A binder for this short chain dehydrogenase from Bacillota has a mixed surface to cover. Two helices offer nonpolar side chains among charged ones, and beside them a strand exposes backbone groups that can take hydrogen bonds. The problem is to bury the greasy parts without stranding a polar group away from water.

Target: MKKQGLTVVISHADSTLGQRMTRILARHGAEMILLYQKFDPALRLAEKVYACGSDCVMISLDNEPYYELCKTMDALRTDDIARQFIYIH

Starting nanobody: DVQLVESGGGLVQPGGSLRLSCAASESISDFNEYAWYRQGPGEQRELVAVIYFADITSYADSVKGRFTISRDNAKNMVYLLMSNLRPEDTAVYYCNRLFGTPWGQGTQVTVSS

Predicted complex (target, then binder):
């Protein structure tokens, strides 16, 4: 039986709370979608997620974030892995 | 070792455009994230653009709206289309896997009147 995948959407990943939640969830093997306003803090966070062995996608809040999020989620749903999405605001 | 080779740099006037190319000796895959970095004189290397699976992209604030990253998996190529270039875009540009090593030679872009 295939293991279910977990993908967590963090709505302001570059915030202090968002950074702490992302680090915790990445250590537990969650794949991350990081919605951000400031690129450099988000990039540093993404580097830490990769260092944990997890994957992430950065999506800017400035340019059609809903469209980019839907596109990301659609691409992830076509994997062979059943996925659950959790949203953290 | 497998390398990513950058090309397409040159001297361009402010407001001009260039397309940089990155040729991979291994197959380009949707599962791999690819990025363009740059390093200006006396500066740290910085990421300017990244392309993820399904061609989802993200850009540094300094280049957003002016630069476009793309790829062609069939040709094993990653591109950076740079438009409306400014003198502060002057740098050596590098292509790599996101957070990858090692680095290639890069390609020089000089924006000067």
């Amino acid at each position: 039986m295939k293991k279910q995948g977990l993908t967590v959407v963090i709505s302001h990943a570059d915030s202090t709370l968002g950074q702490r939640m992302t680090r915790i969830l990445a250590r537990h093997g969650a794949e991350m979608i990081l919605l951000y306003q400031k690129f450099d803090p988000a990039l540093r966070l993404a580097e830490k997620v990769y260092a944990c062995g997890s994957d992430c996608v950065m999506i800017s809040l400035d340019n059609e974030p809903y469209y980019e999020l839907c596109k990301t989620m659609d691409a992830l749903r076509t994997d062979d892995i059943a996925r659950q999405f959790i949203y953290i605001h | 070792d497998v390398q990513l080779v950058e090309s397409g740099g040159g001297l361009v006037q402010p407001g001009g455009s260039l397309r940089l190319s990155c040729a991979a000796s291994e197959s380009i895959s949707d599962f791999n994230e690819y990025a363009w970095y740059r390093q200006g004189p006396g500066e740290q290397r910085e990421l300017v653009a990244v392309i993820y699976f399904a061609d989802i992209t993200s850009y540094a604030d300094s280049v957003k709206g002016r630069f476009t990253i793309s790829r062609d998996n069939a040709k094993n190529m990653v591109y950076l289309l740079m438009s409306n270039l400014r003198p502060e875009d002057t740098a050596v540009y590098y292509c790599n896997r996101l957070f990858g090593t090692p680095w290639g030679q890069g390609t020089q872009v000089t924006v000067s009147s």

Residues are numbered sequentially along each chain, not by an antibody scheme. All structures and changes in binding here are computed, and none is measured. Each variant makes one swap in the parent, the best design so far.

## Variant 1: Y52F

In the binder's CDR2, Y52 lies against target V57 and hydrogen bonds to the backbone of target M58. When Y52F is modeled, the complex is greatly destabilized, and no reliable pose emerges. Only the hydroxyl has gone, so its bond to the strand is probably important.

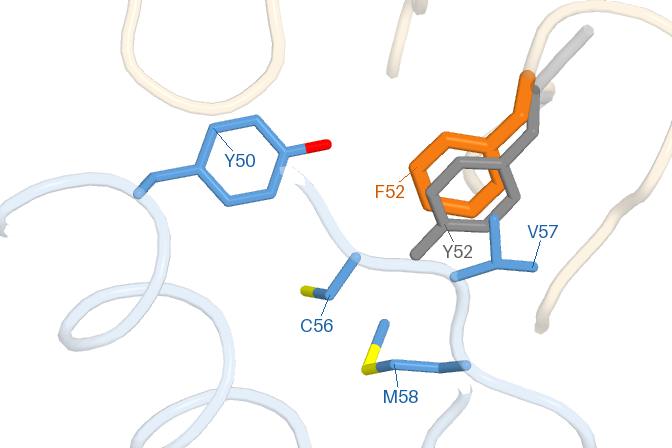
Y52F (old side chain gray, new orange), overlaid on the parent's pose near target V57 and M58 (blue). Here and below, any dashes link polar atoms that lie close in one sampled model; the text follows the consensus of the predictions, so the two can differ.

## Variant 2: Y52G

Y52G removes the whole side chain that meets target V57 and M58. The prediction is that the complex forms far less readily, with no convincing placement of the binder. Glycine supplies neither packing nor a side-chain hydrogen bond, and may also loosen the loop.

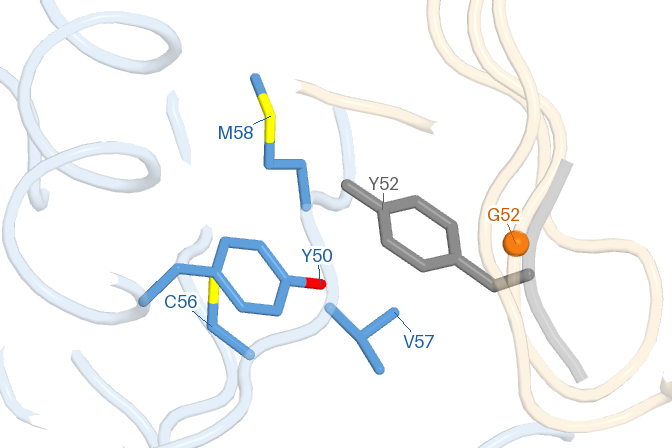
Y52G beside target Y50, C56, V57 and M58.

## Variant 3: Y52N

Y52N offers the same target strand a small amide in place of the phenol. Predicted binding is sharply diminished, and the pose is uncertain. Asparagine can hydrogen bond, but is probably too short to reach where the hydroxyl does.

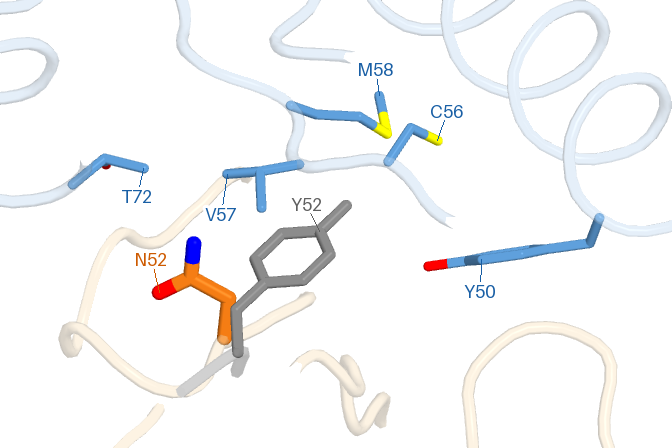
Y52N near target V57, M58 and T72.

## Variant 4: F53E

Binder F53, also in CDR2, nestles among target V57, T72, A75 and L76. The F53E mutant should bind far less avidly than the parent, and it finds no dependable pose. This mostly nonpolar patch likely cannot repay the cost of stripping water from a carboxylate.

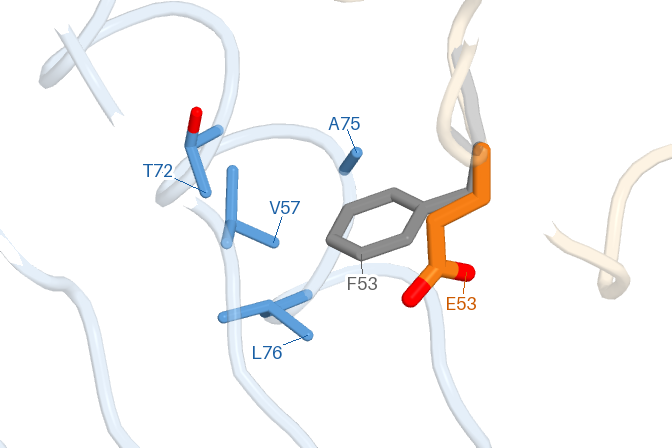
F53E, overlaid on the parent's pose, with target V57, T72, A75 and L76.

## Variant 5: I56L

Binder I56 rests on target K71, and I56L shifts its branch point one carbon outward. With leucine in place, the modeled target is engaged worse than by the parent. L56 touches both K71 and T72, while binder D61 now sits near target D62. Repulsion between those acids may outweigh the added packing.

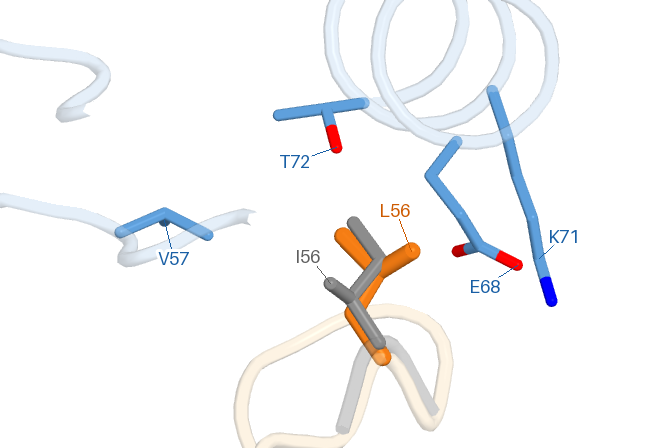
I56L beside target V57, E68, K71 and T72.

## Variant 6: Y52M

Y52M trades the ring on target V57, and the bond to target M58, for a flexible thioether chain. This binder is predicted to underperform the parent badly, with no settled pose. Nonpolar bulk apparently cannot stand in for a rigid ring with a hydrogen bond donor.

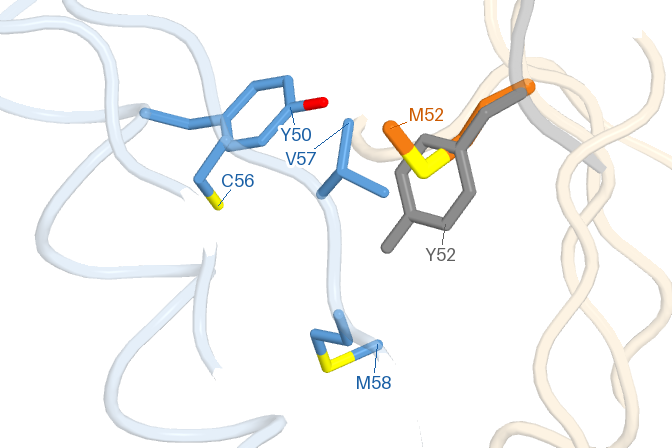
Y52M, overlaid on the parent's pose, near target V57 and M58.

## Variant 7: Y52D

Y52D puts a short acid where tyrosine meets target V57 and M58. Modeling shows a strongly destabilized complex and leaves the binder's position unresolved. Aspartate probably falls short of the backbone while bringing charge up against a valine.

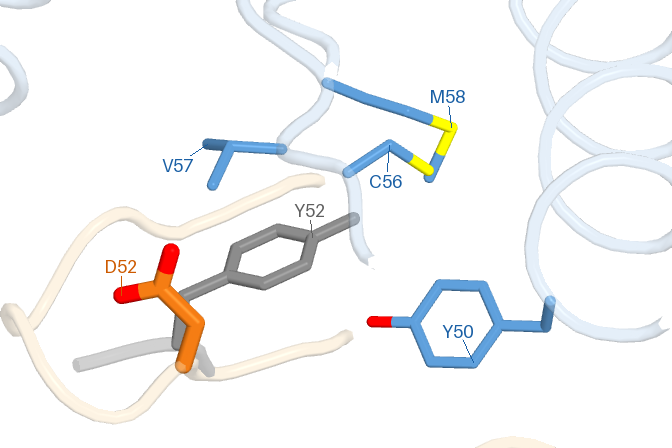
Y52D on the parent's pose, facing target C56, V57 and M58.

## Variant 8: F99E

In CDR3, binder F99 covers L43, A46, E47 and Y50 along one target helix. With F99E, the complex is expected to form much less readily, and no trustworthy pose appears. The likely penalty is twofold: lost ring packing and a negative charge near E47.

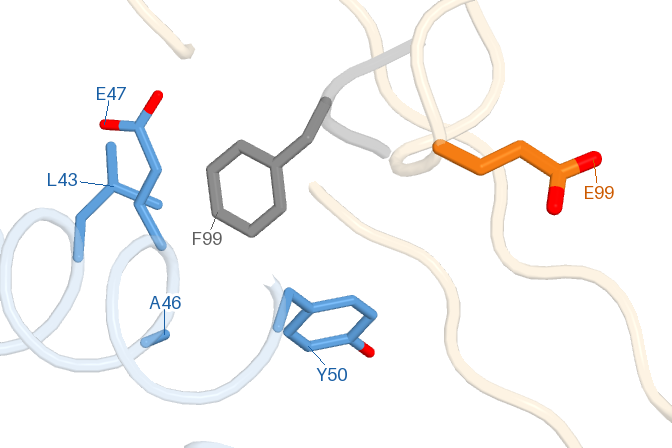
F99E, overlaid on the parent's pose, with target L43, A46, E47 and Y50.

## Variant 9: F99V

F99V keeps the side chain on that helix face nonpolar but shrinks it. Computed binding drops steeply, without a credible docked arrangement. Valine is presumably too small to span the stretch from target L43 to Y50.

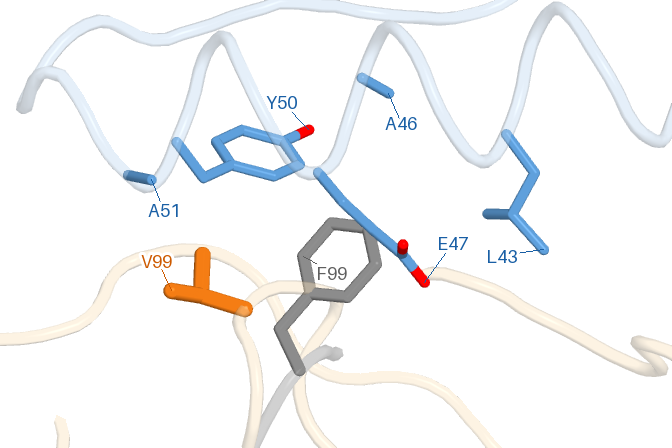
F99V near target L43, A46, E47, Y50 and A51.

## Variant 10: F99L

F99L presents a larger aliphatic group to the four target residues under the ring. This mutant should also bind much less avidly than the parent, and its pose is doubtful. Since leucine is comparably hydrophobic, the flat shape of phenylalanine seems to matter.

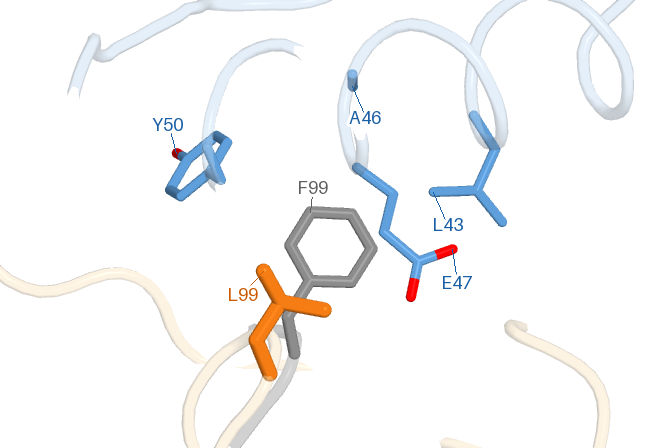
F99L on the parent's pose, beside target L43, A46, E47 and Y50.

## Variant 11: Y52L

Y52L replaces the tyrosine at target V57 and M58 with a branched hydrocarbon. The target is predicted to be engaged far worse, again with no clear pose. Taken together, the swaps here suggest that the site needs both tyrosine's reach and its hydroxyl.

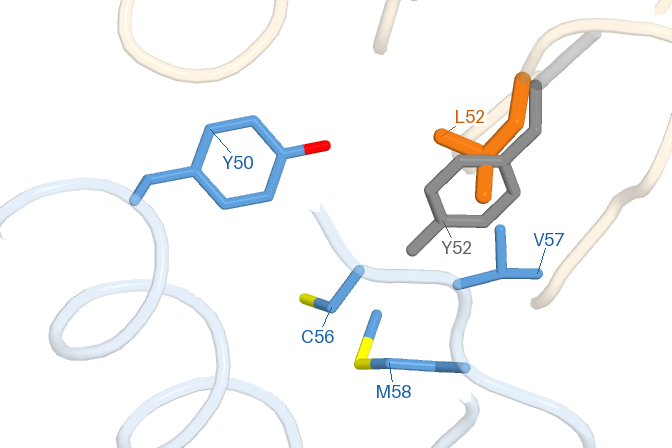
Y52L, overlaid on the parent's pose, near target V57 and M58.

## Variant 12: Y59A

Binder Y59, in CDR2, only grazes target Y36 and F39. The binder with Y59A underperforms the parent in the prediction. Alanine grazes the same pair, so the contacts do not explain the loss. The tyrosine may help support the binder's own structure.

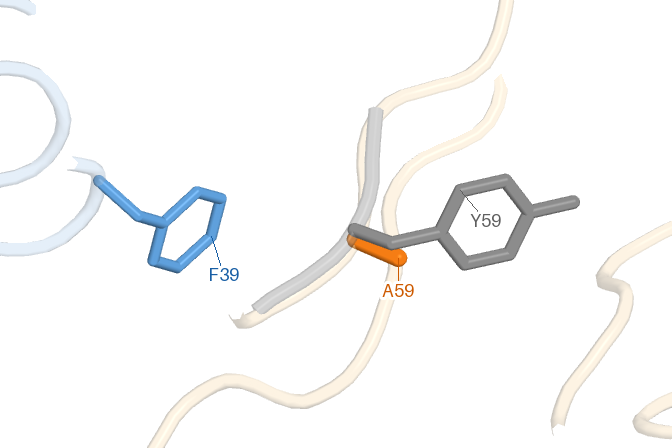
Y59A with target F39.

## Variant 13: S58N

Binder S58, in CDR2, hydrogen bonds to target Y36. When S58N is modeled, the complex is stabilized, and this variant becomes the parent.

Asparagine keeps that bond, packs against target Y36 and M58, and adds a bond to the M58 backbone. Elsewhere, the backbone of binder A54 bonds to target K71, binder I56 reaches target E68, and binder E33 no longer crowds the like charge of target D55. The longer amide plausibly gives CDR2 another hold on the strand.

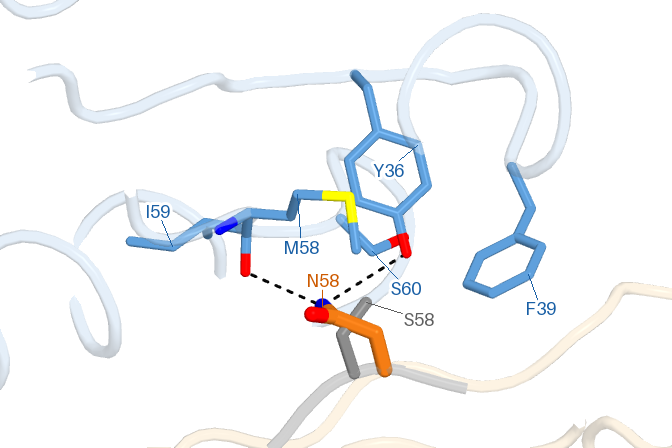
S58N among target Y36, F39, M58, I59 and S60.

## Variant 14: Y34L

Binder Y34, in CDR1, has no lasting contact with the target. With Y34L, the complex is predicted to form more readily, so this swap joins S58N in the parent.

Leucine makes no steady contact either. However, nearby binder N32 now hydrogen bonds to target Y50 and the backbone of target C56, and leans on target D55, while the bond from binder A54 to target K71 disappears. The benefit is probably indirect, with the smaller side chain letting CDR1 settle differently.

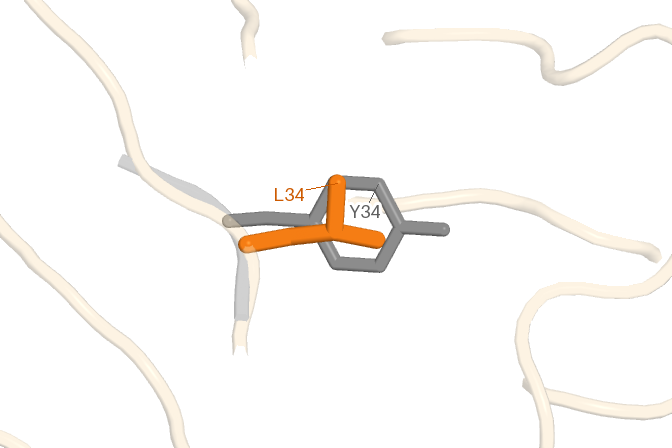
Y34L, with no target residue close enough to be drawn.

## Variant 15: I56E

In the new parent, binder I56 lies against target V57, E68 and K71. With I56E, predicted binding is greatly diminished and no firm pose is found. Glutamate could in principle pair with K71, but it would also face E68 and V57. Given the leucine result, this spot seems to prefer isoleucine's shape as well as its nonpolar character.

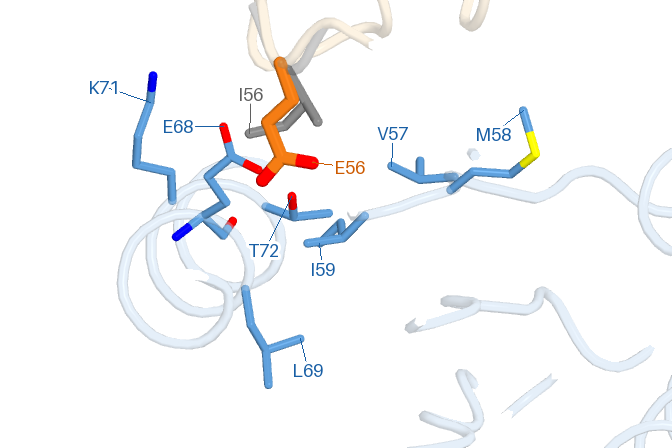
I56E, overlaid on the parent's pose, near target V57, E68 and K71.

## Variant 16: N58H

Binder N58 now packs on target F39 and M58 and bonds to the M58 backbone. The N58H mutant should bind far less avidly than the parent.

Histidine touches F39 and hydrogen bonds to target Y36, but loses both contacts with M58, and binder I56 slips off target V57. Serine also bonds to Y36, so asparagine's advantage over both likely lies in its hold on the strand.

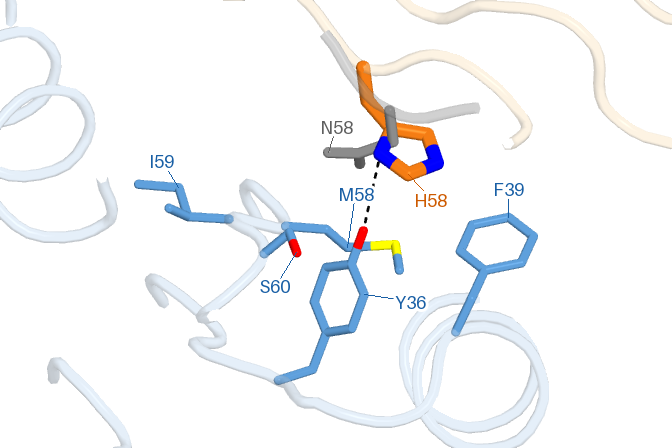
N58H among target Y36, F39, M58, I59 and S60.

## Variant 17: N32V

Binder N32 hydrogen bonds to target Y50 and the backbones of target M1 and C56, and nestles against M1 and D55. With N32V in place, computed engagement is far worse, and the binder cannot be placed reliably. Valine has no polar side-chain atoms, so it presumably cannot sustain this network.

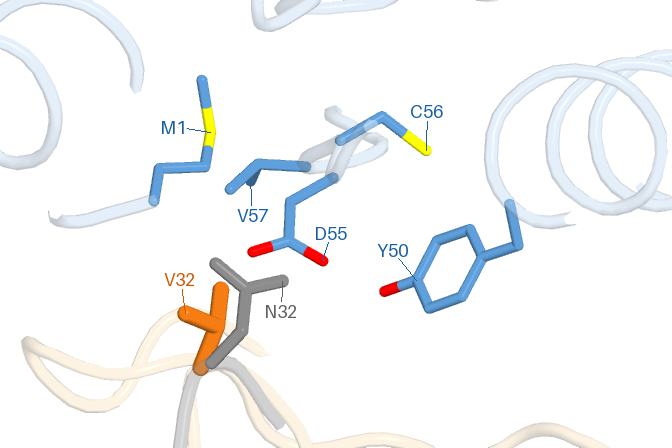
N32V on the parent's pose, near target M1, Y50, D55 and C56.

## Variant 18: N32T

N32T offers a hydroxyl to the amide's partners, target M1, Y50, D55 and C56. This binder is predicted to fall well behind the parent. T32 holds no stable contact, and binder I56 leaves target V57. Polarity alone seems insufficient: threonine, like valine, branches early and lacks the amide's reach.

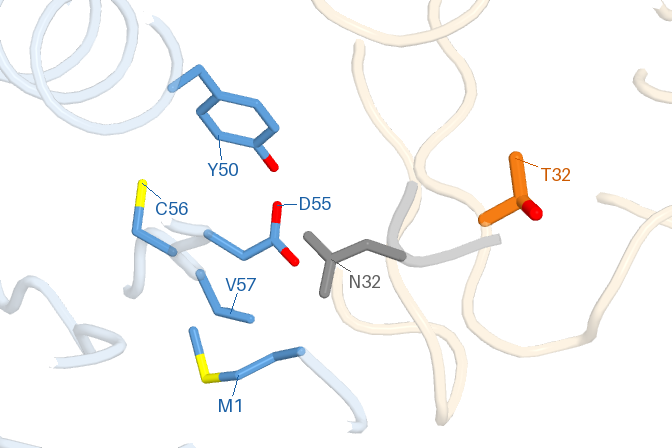
N32T beside target M1, Y50, D55 and C56.

## Variant 19: F99Y

F99Y adds a hydroxyl to the ring covering target L43, A46, E47 and Y50. When it is modeled, the complex is markedly destabilized.

Y99 retains only E47 and Y50. Binder N58 regains its bond to target Y36, but binder N32 loses its contacts with target Y50, D55 and C56. The hydroxyl may fit poorly at this nonpolar patch, displacing the ring and disturbing CDR1.

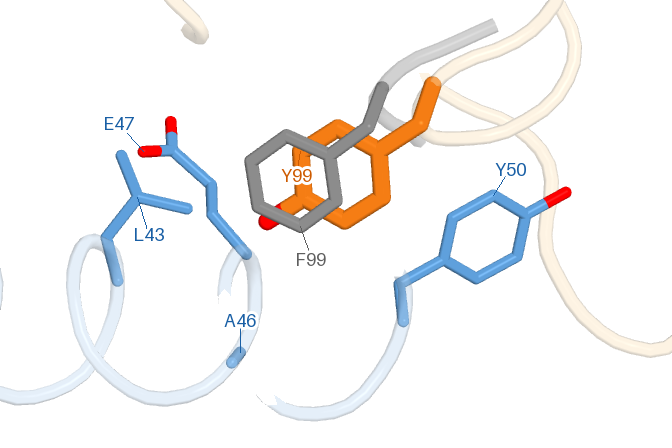
F99Y with target L43, A46, E47 and Y50.

## What the target wants

The best design carries Y34L and S58N. It is predicted to bind far better than the starting nanobody, with a confidently modeled interface.

Final sequence: DVQLVESGGGLVQPGGSLRLSCAASESISDFNELAWYRQGPGEQRELVAVIYFADITNYADSVKGRFTISRDNAKNMVYLLMSNLRPEDTAVYYCNRLFGTPWGQGTQVTVSS

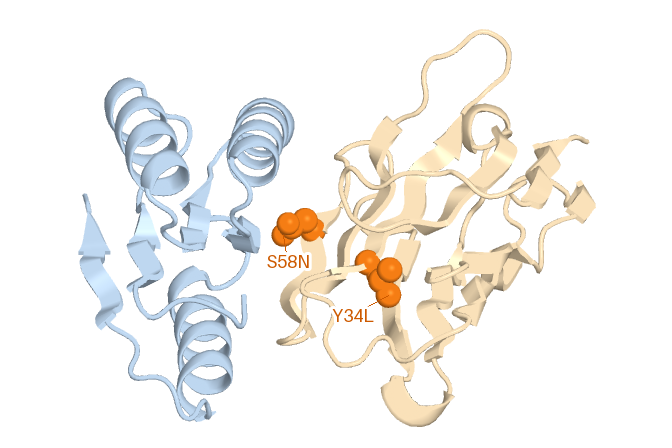
The final complex, with the target pale blue, the binder pale orange and the changed side chains as orange spheres.

Along the target's strand and its neighbors, the predictions favor polar groups with the right reach. Binder Y52 and N58 both bond to the backbone of target M58, while binder N32 ties together target M1, Y50 and C56. Leucine at binder position 34 appears to help N32 into place.

Against the helices, they favor closely fitted nonpolar side chains: binder F99 across target L43 to Y50, F53 against target T72, A75 and L76, and I56 by target E68 and K71. Binder L47 on target F39 and L43, and binder E33 and L98 on target Y50, complete the interface but are untested.

The predictions argue against acids at binder positions 52, 53, 56 and 99, and against trimming Y59 to alanine despite its slight contact. They also discourage assuming that a similar residue will do, since Y52 needs its hydroxyl while F99 fares far better without one.